Researcher: A single lysine sits on a strand at this site, sharing the surface with two loop aspartates. The target is Si:ch1073-204b8.1 from Percomorphaceae, possibly just one domain of it, and the binder is a nanobody, numbered sequentially along its chain.

Target: FWKEKYYLTYFLFPLSVVQAWSVLCAGHHNRVRACDAYGCNGLYKAVDLVCDDYSIINTPFSGSLAGPVSRKDPAGYQFDGVKLLSDVHCVKIFNIRPYRYSGPVTQGEALGYLLPLQEQFPGITSHLELQMCDGTDPSPFI

Starting nanobody: QVQLVESGGGLVQAEGSLRLSCLVSGDIFSISHLGWYRQAPGKQREFVARITPVGITQYADSVRGRFTISKDNSKKTLYLQMGSLQPEDTAVYYCRLDHADEYWGQGTQVTVSS

In silico complex, binder last:
């Protein structure tokens, strides 16, 4: 059964059917990070999805990988990832190591793995960070 | 070399209309995600509207129903039709192109007088 978000997206985009995104972290449904000792979800206008260190990360939608992305948090720690785009969506996925940085990928395909957080950040909830390229809220699609 | 050049800004009375254009050089226009952003004095740059390569649009709540984003792939031009303008719409408007890399125009001033 499709999630409520799929039906909302369907009604908001009448010219085309927007396929629901695949779960990103292998082994469970997409779950938004709660507050912990290091902060809460949405710190960089993004959604943090709970994911155990080294977990396989799946491709949320079919498209093309468009090279590496990087950001730093306020403490100066660098978080690396990859940009994924299609004719409909464009996202950046941080705190992952993709198996490649360019070329076509298919929805649900294993994209890479989560970079470990627990050793560097004791007490953190391990997660990936998902941003829309235009800075809008990705929550409707997860 | 991708370059974005905005035009069509100016001074307009409240309830008036303006049409902004963004001419894009380079071959990636039709396959890029395109958008308009604006920045009023003393405020952060904010999202106004976007259009995907396939033509799906999204608007900020503050402009929905008054502004229309569109594009012409043959002219490599992105448009923003702005209607029912209010003083709160006064800002520098920027076009954005996003594909492998992101590109911004230098902006065009829109001033709405009462």
């Amino acid at each position: 059964f499709w999630k409520e978000k799929y039906y909302l997206t369907y009604f908001l985009f009448p010219l085309s059917v927007v396929q629901a995104w695949s779960v990103l972290c292998a082994g469970h449904h997409n779950r938004v990070r709660a507050c912990d000792a290091y902060g809460c979800n949405g710190l960089y206008k993004a959604v943090d999805l709970v994911c155990d260190d080294y977990s396989i990360i799946n491709t949320p939608f079919s498209g093309s990988l468009a090279g590496p992305v990087s950001r730093k948090d306020p403490a100066g720690y660098q978080f690396d990832g990859v940009k994924l785009l299609s004719d409909v969506h464009c996202v950046k996925i941080f705190n992952i190591r993709p198996y490649r940085y360019s070329g076509p990928v298919t929805q649900g395909e294993a994209l890479g793995y989560l970079l470990p957080l627990q050793e560097q950040f004791p007490g953190i909830t391990s997660h990936l960070e998902l941003q829309m390229c235009d800075g809008t809220d990705p929550s409707p699609f997860i | 070399q991708v370059q974005l050049v905005e035009s069509g800004g100016g001074l307009v009375q409240a309830e008036g209309s303006l049409r902004l254009s963004c001419l894009v050089s380079g071959d990636i226009f039709s396959i890029s995600h395109l958008g308009w952003y604006r920045q009023a004095p003393g405020k952060q740059r904010e999202f106004v509207a976007r259009i995907t390569p396939v033509g799906i649009t999204q608007y900020a709540d503050s402009v929905r129903g008054r502004f229309t984003i569109s594009k012409d792939n043959s002219k490599k031009t992105l448009y923003l039709q702005m209607g029912s303008l209010q003083p709160e719409d006064t800002a520098v408007y920027y076009c954005r192109l996003d594909h492998a890399d992101e590109y911004w125009g230098q902006g065009t001033q829109v001033t709405v007088s009462s």

Modeller: All structures and outcomes here are computed, so experiments might show something different. The starting nanobody, our initial working design, has no reliable docking position.

Researcher: Characterise the binding outcome of p.Asp98Gly with p.Ala100Pro, both in CDR3.

Modeller: Impaired binding is predicted. Glycine removes a charge and proline removes a backbone hydrogen-bond donor, but neither design docks reliably, so contacts cannot explain the decline.

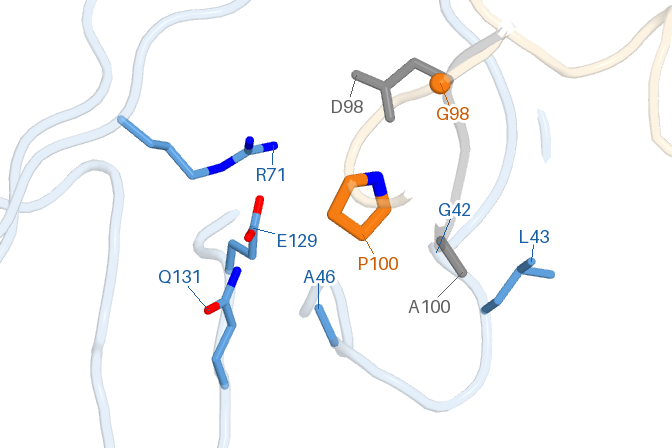
Mutations p.Ala100Pro and p.Asp98Gly near target Arg71, Glu129 and Gln131, with the old binder laid onto the new pose, old side chains gray, new ones orange and target residues blue. In every panel, a dashed line is a polar contact in that particular model; some don't hold up in repeat predictions, and the text doesn't count them.

Researcher: Evaluate p.Arg50Ala with p.Thr52Pro in CDR2: better binder, worse or equivalent?

Modeller: A worse binder, as modelled. Two side chains able to form hydrogen bonds are gone, and the pose remains too uncertain to blame either mutation.

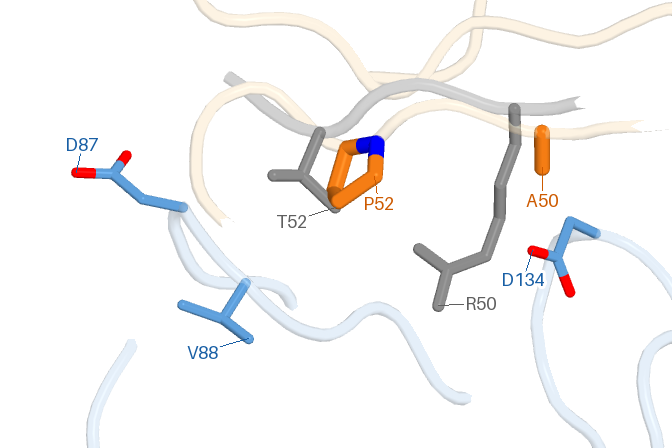
Mutations p.Arg50Ala and p.Thr52Pro with target Asp87, Val88 and Asp134.

Researcher: Does p.Arg50Phe with p.His99Phe give the target a stronger partner?

Modeller: No, a weaker one is expected. Phenyl rings in CDR2 and CDR3 add hydrophobic surface, yet no dependable interface appears.

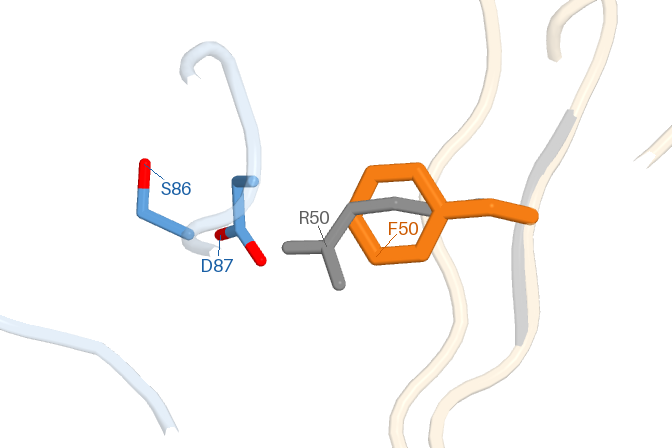
Mutation p.Arg50Phe near target Ser86 and Asp87, with the old binder laid onto the new pose.

Researcher: What is the outcome of p.Arg50Asp with p.Asp101Glu?

Modeller: Predicted binding is impaired. One mutation reverses a CDR2 charge and the other lengthens a CDR3 acid. Placement stays uncertain, leaving the cause open.

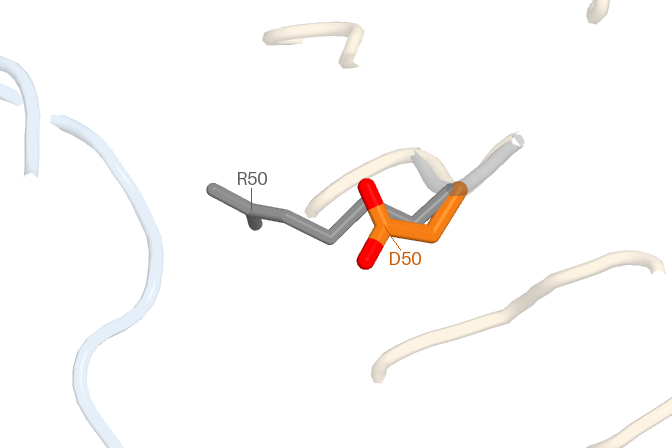
Mutation p.Arg50Asp, with the old binder laid onto the new pose and no target residue close enough to draw.

Researcher: Is p.His33Glu in CDR1 better, worse or equivalent?

Modeller: Worse, by prediction. An acid replaces the imidazole ring, with no trustworthy contacts on either side of the comparison. The starting sequence remains the working design.

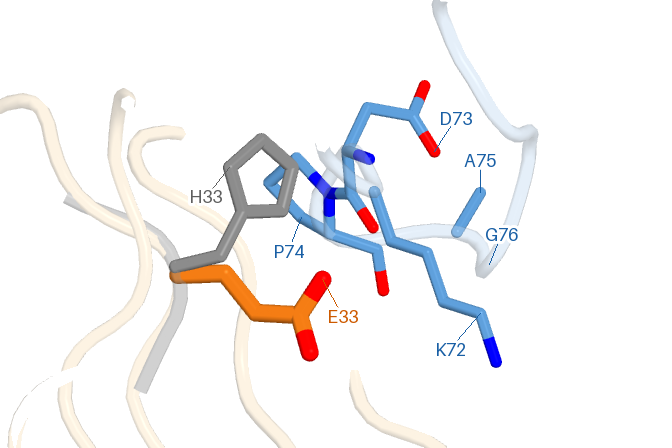
Mutation p.His33Glu near target Lys72, Asp73 and Pro74, with the old binder laid onto the new pose.

Researcher: Does p.Ala100Val in CDR3 make a stronger partner?

Modeller: Yes, a far stronger one is predicted. A defined pose emerges, with binder Val100 making a backbone hydrogen bond to target Lys83. Valine's branched side chain favours an extended backbone, which may suit CDR3 lying against this strand of the target. This variant becomes the working design.

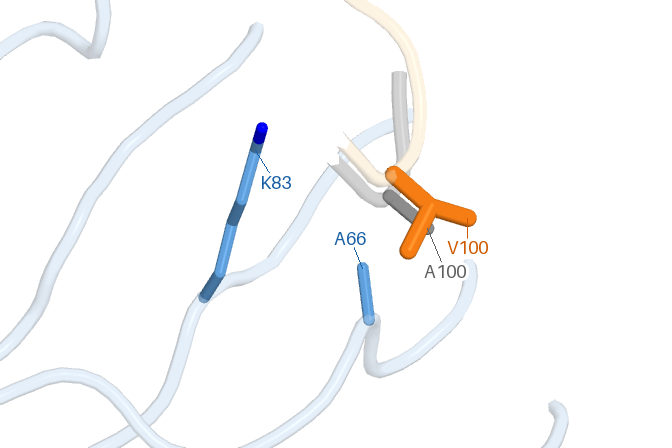
Mutation p.Ala100Val with target Ala66 and Lys83.

Researcher: Characterise the outcome of p.Pro53Tyr in CDR2.

Modeller: Severely impaired binding is predicted. Binder Pro53 rests against target Asp87, and with tyrosine the pose becomes uncertain. Proline's compact, rigid ring probably shapes CDR2 to fit the target loop in a way tyrosine cannot.

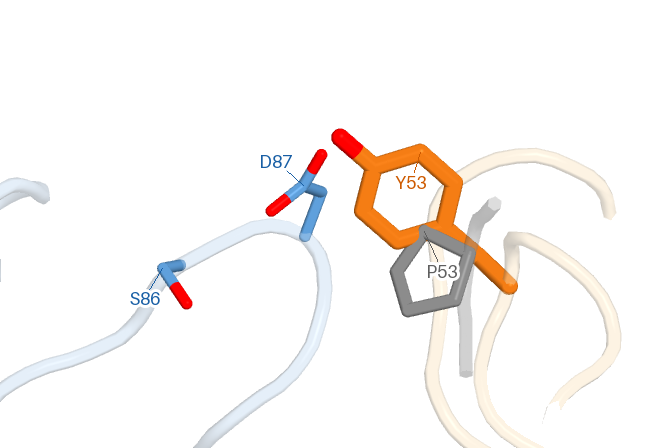
Mutation p.Pro53Tyr with target Ser86 and Asp87.

Researcher: Evaluate p.Gln58Leu in CDR2 together with p.His99Tyr in CDR3.

Modeller: A far better binder, as modelled. Binder Gln58 has no consistent contact, whereas leucine lies against target Thr136. Binder Tyr99 keeps histidine's backbone hydrogen bond to target Lys83 and adds packing against target Leu85. Elsewhere, binder Tyr37 trades its hydrogen bond and packing with target Asp134 for a bond to that residue's backbone, and binder Arg50 loses a hydrogen bond to target Thr136. The added nonpolar contact plausibly outweighs these losses, though neither mutation can be credited alone. Both join Val100 in the working design.

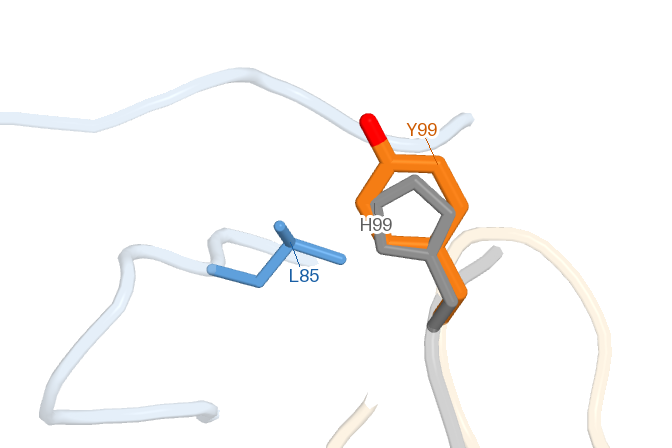
Mutation p.His99Tyr with target Leu85.

Researcher: Does p.Val54Tyr in CDR2 offer a stronger partner?

Modeller: No, a much weaker one is expected. Binder Val54 touches target Asp87, and the tyrosine variant has no reliable placement. As at position 53, there may be too little room for a large ring.

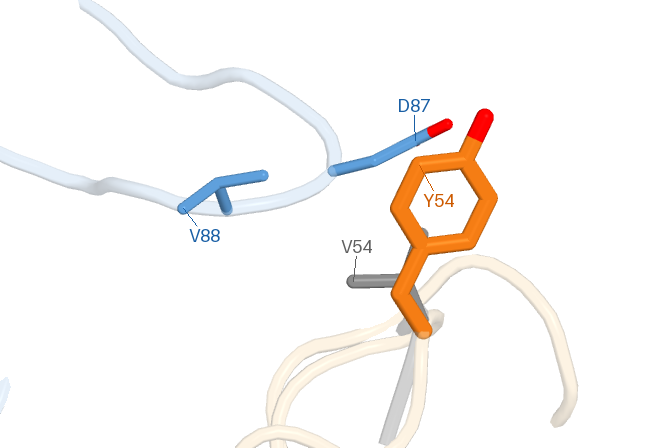
Mutation p.Val54Tyr near target Asp87 and Val88, with the variant laid onto the earlier design's pose.

Researcher: What does p.Leu58Val do to binding?

Modeller: It sharply impairs predicted binding. Leucine's contact with target Thr136 disappears, and new packing of binder Tyr37 and Phe47 against target Asp134 does not compensate. Valine is one carbon shorter and glutamine is polar, so this position seems to need both reach and hydrophobicity.

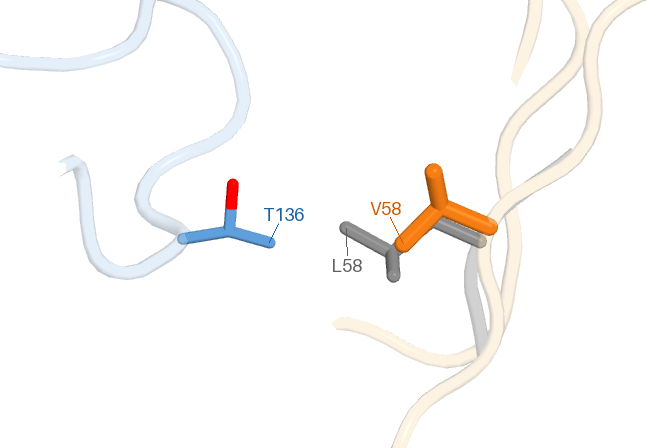
Mutation p.Leu58Val with target Thr136.

Researcher: Is p.Arg50Leu with p.Tyr99Ser better, worse or equivalent?

Modeller: Far worse in the prediction. In the working design, binder Arg50 forms a salt bridge with target Asp134, while binder Tyr99 engages target Lys83 and Leu85. The variant no longer docks convincingly. Leucine cannot pair with an acid and serine offers little packing surface, so either could be responsible.

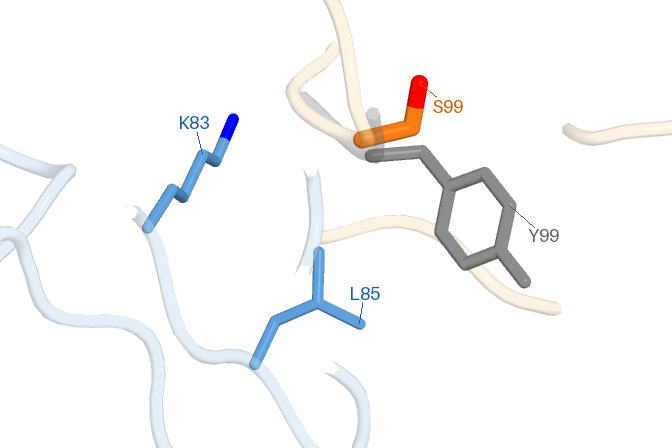
Mutation p.Tyr99Ser near target Lys83 and Leu85, with the variant laid onto the earlier design's pose.

Researcher: Does p.Tyr99Arg give the target a stronger partner?

Modeller: No, a weaker one is predicted. Arginine retains both the backbone hydrogen bond to target Lys83 and the packing against Leu85, so the contacts alone do not explain it. A flexible, charged chain may cover leucine less well than an aromatic ring does.

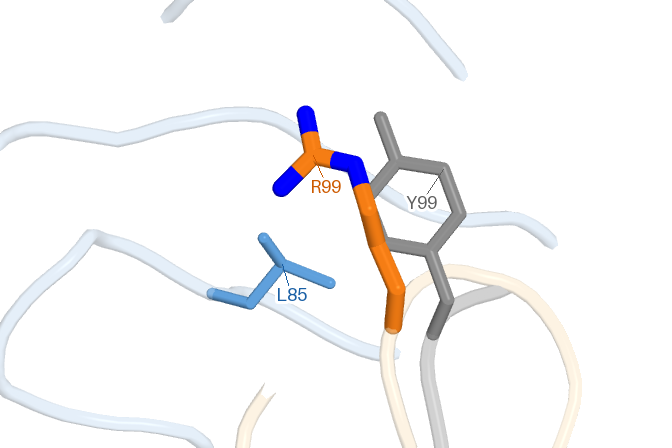
Mutation p.Tyr99Arg with target Leu85.

Researcher: Characterise the outcome of p.Thr52Ile.

Modeller: Greatly impaired binding, as computed. Binder Thr52 hydrogen-bonds to the backbone of target Asp87 and nestles against Val88. With isoleucine, the pose is no longer dependable. It keeps threonine's branching but is larger and has no hydroxyl, suggesting that this spot needs a small hydrogen-bonding group.

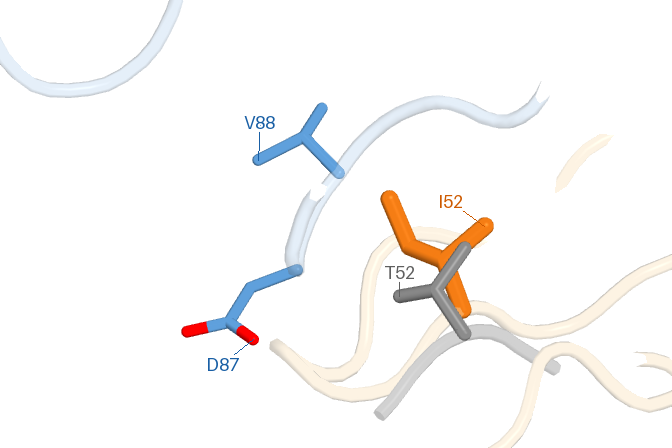
Mutation p.Thr52Ile with target Asp87 and Val88.

Researcher: Evaluate p.Thr52Asp with p.Asp98Ser.

Modeller: A far worse binder is predicted. The variant lacks a settled pose, where the working design has Thr52 on the target loop and Asp98 in a salt bridge with target Lys83. Serine cannot supply that charge pairing, and aspartate at binder position 52 might repel target Asp87. The two effects cannot be separated here.

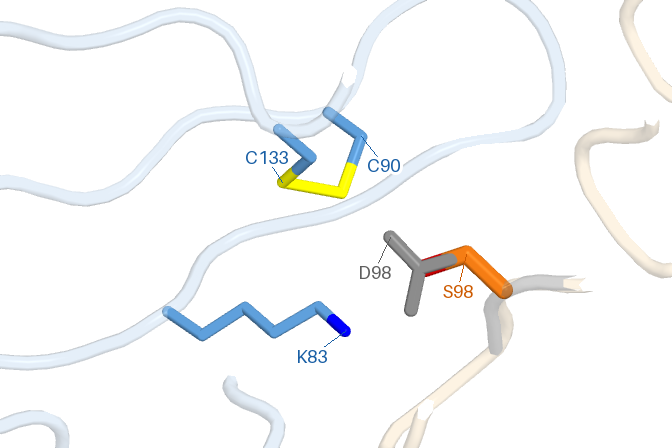
Mutation p.Asp98Ser near target Lys83, Cys90 and Cys133, with the variant laid onto the earlier design's pose.

Researcher: Does p.His33Phe make a stronger partner?

Modeller: No, a roughly equivalent one is expected. Binder His33 hydrogen-bonds to the backbone of target Ser86 and lies against His89 and Cys90. Phenylalanine gives up that bond but extends the packing to Ser86 and Val88, apparently an even trade. The working design keeps histidine.

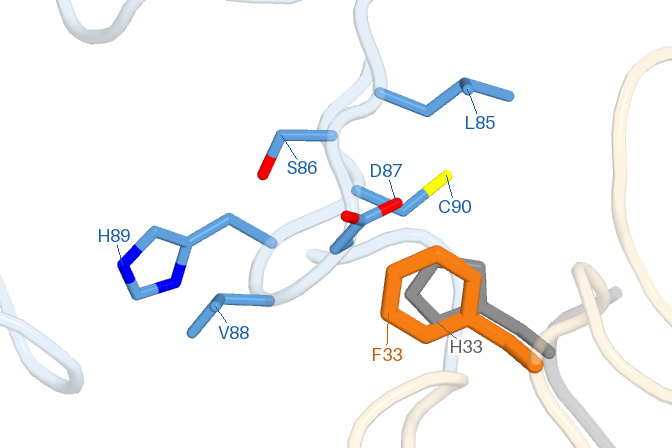
Mutation p.His33Phe with target Ser86, Val88, His89 and Cys90.

Researcher: What is the outcome of p.Thr52Val with p.Val54Tyr?

Modeller: Predicted binding is heavily impaired. The CDR2 contacts with target Asp87 and Val88 give way to an uncertain pose. Valine resembles threonine without its hydroxyl, but p.Val54Tyr is very damaging by itself, so this says little about the hydroxyl's worth.

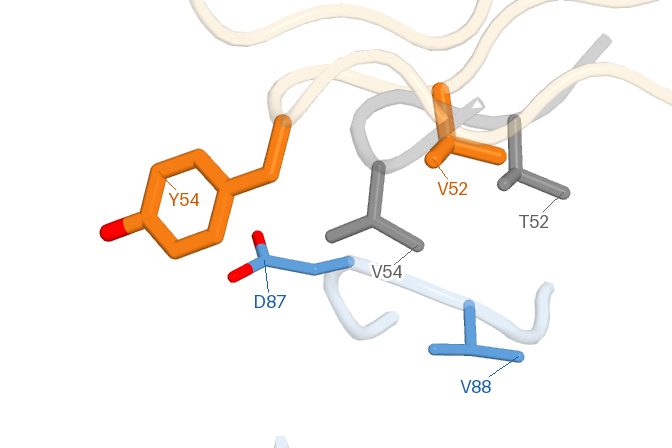
Mutations p.Val54Tyr and p.Thr52Val with target Asp87 and Val88.

Researcher: Is p.Val54His with p.Tyr99Asp better, worse or equivalent?

Modeller: Far worse, as modelled. Binder Val54 touches target Asp87 and binder Tyr99 engages Lys83 and Leu85, but the variant cannot be placed reliably. Histidine may crowd the loop, as suspected for tyrosine, and aspartate is a poor match for leucine. Either or both could matter.

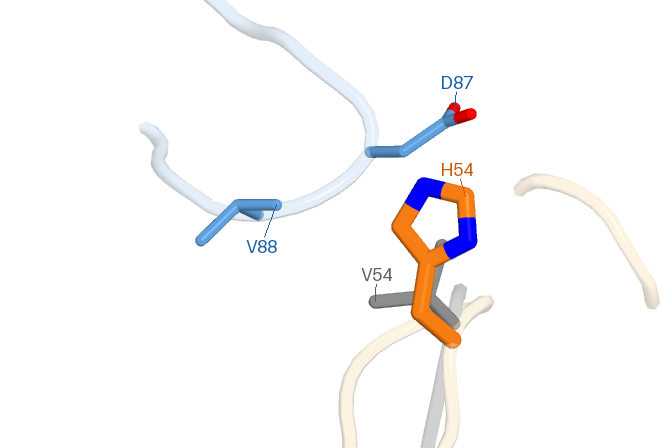
Mutation p.Val54His near target Asp87 and Val88, with the variant laid onto the earlier design's pose.

Researcher: Which design comes out best overall?

Modeller: The one carrying p.Gln58Leu, p.His99Tyr and p.Ala100Val. It has a confidently modelled interface and is predicted to bind far better than the start.

Final nanobody: QVQLVESGGGLVQAEGSLRLSCLVSGDIFSISHLGWYRQAPGKQREFVARITPVGITLYADSVRGRFTISKDNSKKTLYLQMGSLQPEDTAVYYCRLDYVDEYWGQGTQVTVSS

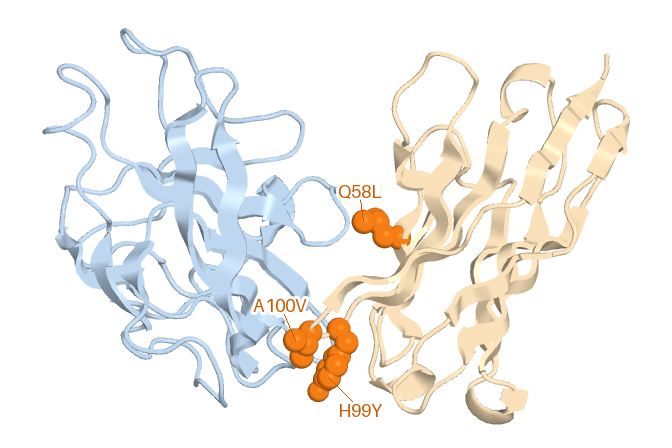
The whole final complex, with the target pale blue, the binder pale orange and side chains that differ from the start as orange spheres.

Researcher: So what does this target want from a binder?

Modeller: The predictions favour a CDR3 that holds target Lys83 through a salt bridge from Asp98 and backbone hydrogen bonds from Tyr99 and Val100. Those two also provide nonpolar cover, the tyrosine for target Leu85 and the valine for target Ala66.

At the target loop bearing Asp87 and Val88, they favour compact CDR2 residues: hydrogen-bonding Thr52, with Pro53, Val54 and Ile56 packing alongside. Nearby, binder position 33 accepts histidine or phenylalanine.

Target Asp134 takes a positive charge from binder Arg50 and a backbone hydrogen bond from Tyr37, while binder Arg96 bonds to the backbone of target Cys133. Target Thr136 suits hydrophobic partners with enough reach, here Leu58 and Phe47.

The predictions argue against large rings at binder positions 53 and 54, isoleucine at 52, valine at 58 and arginine at 99. Removing either salt bridge also looks risky, although those mutations only appear in combination with others.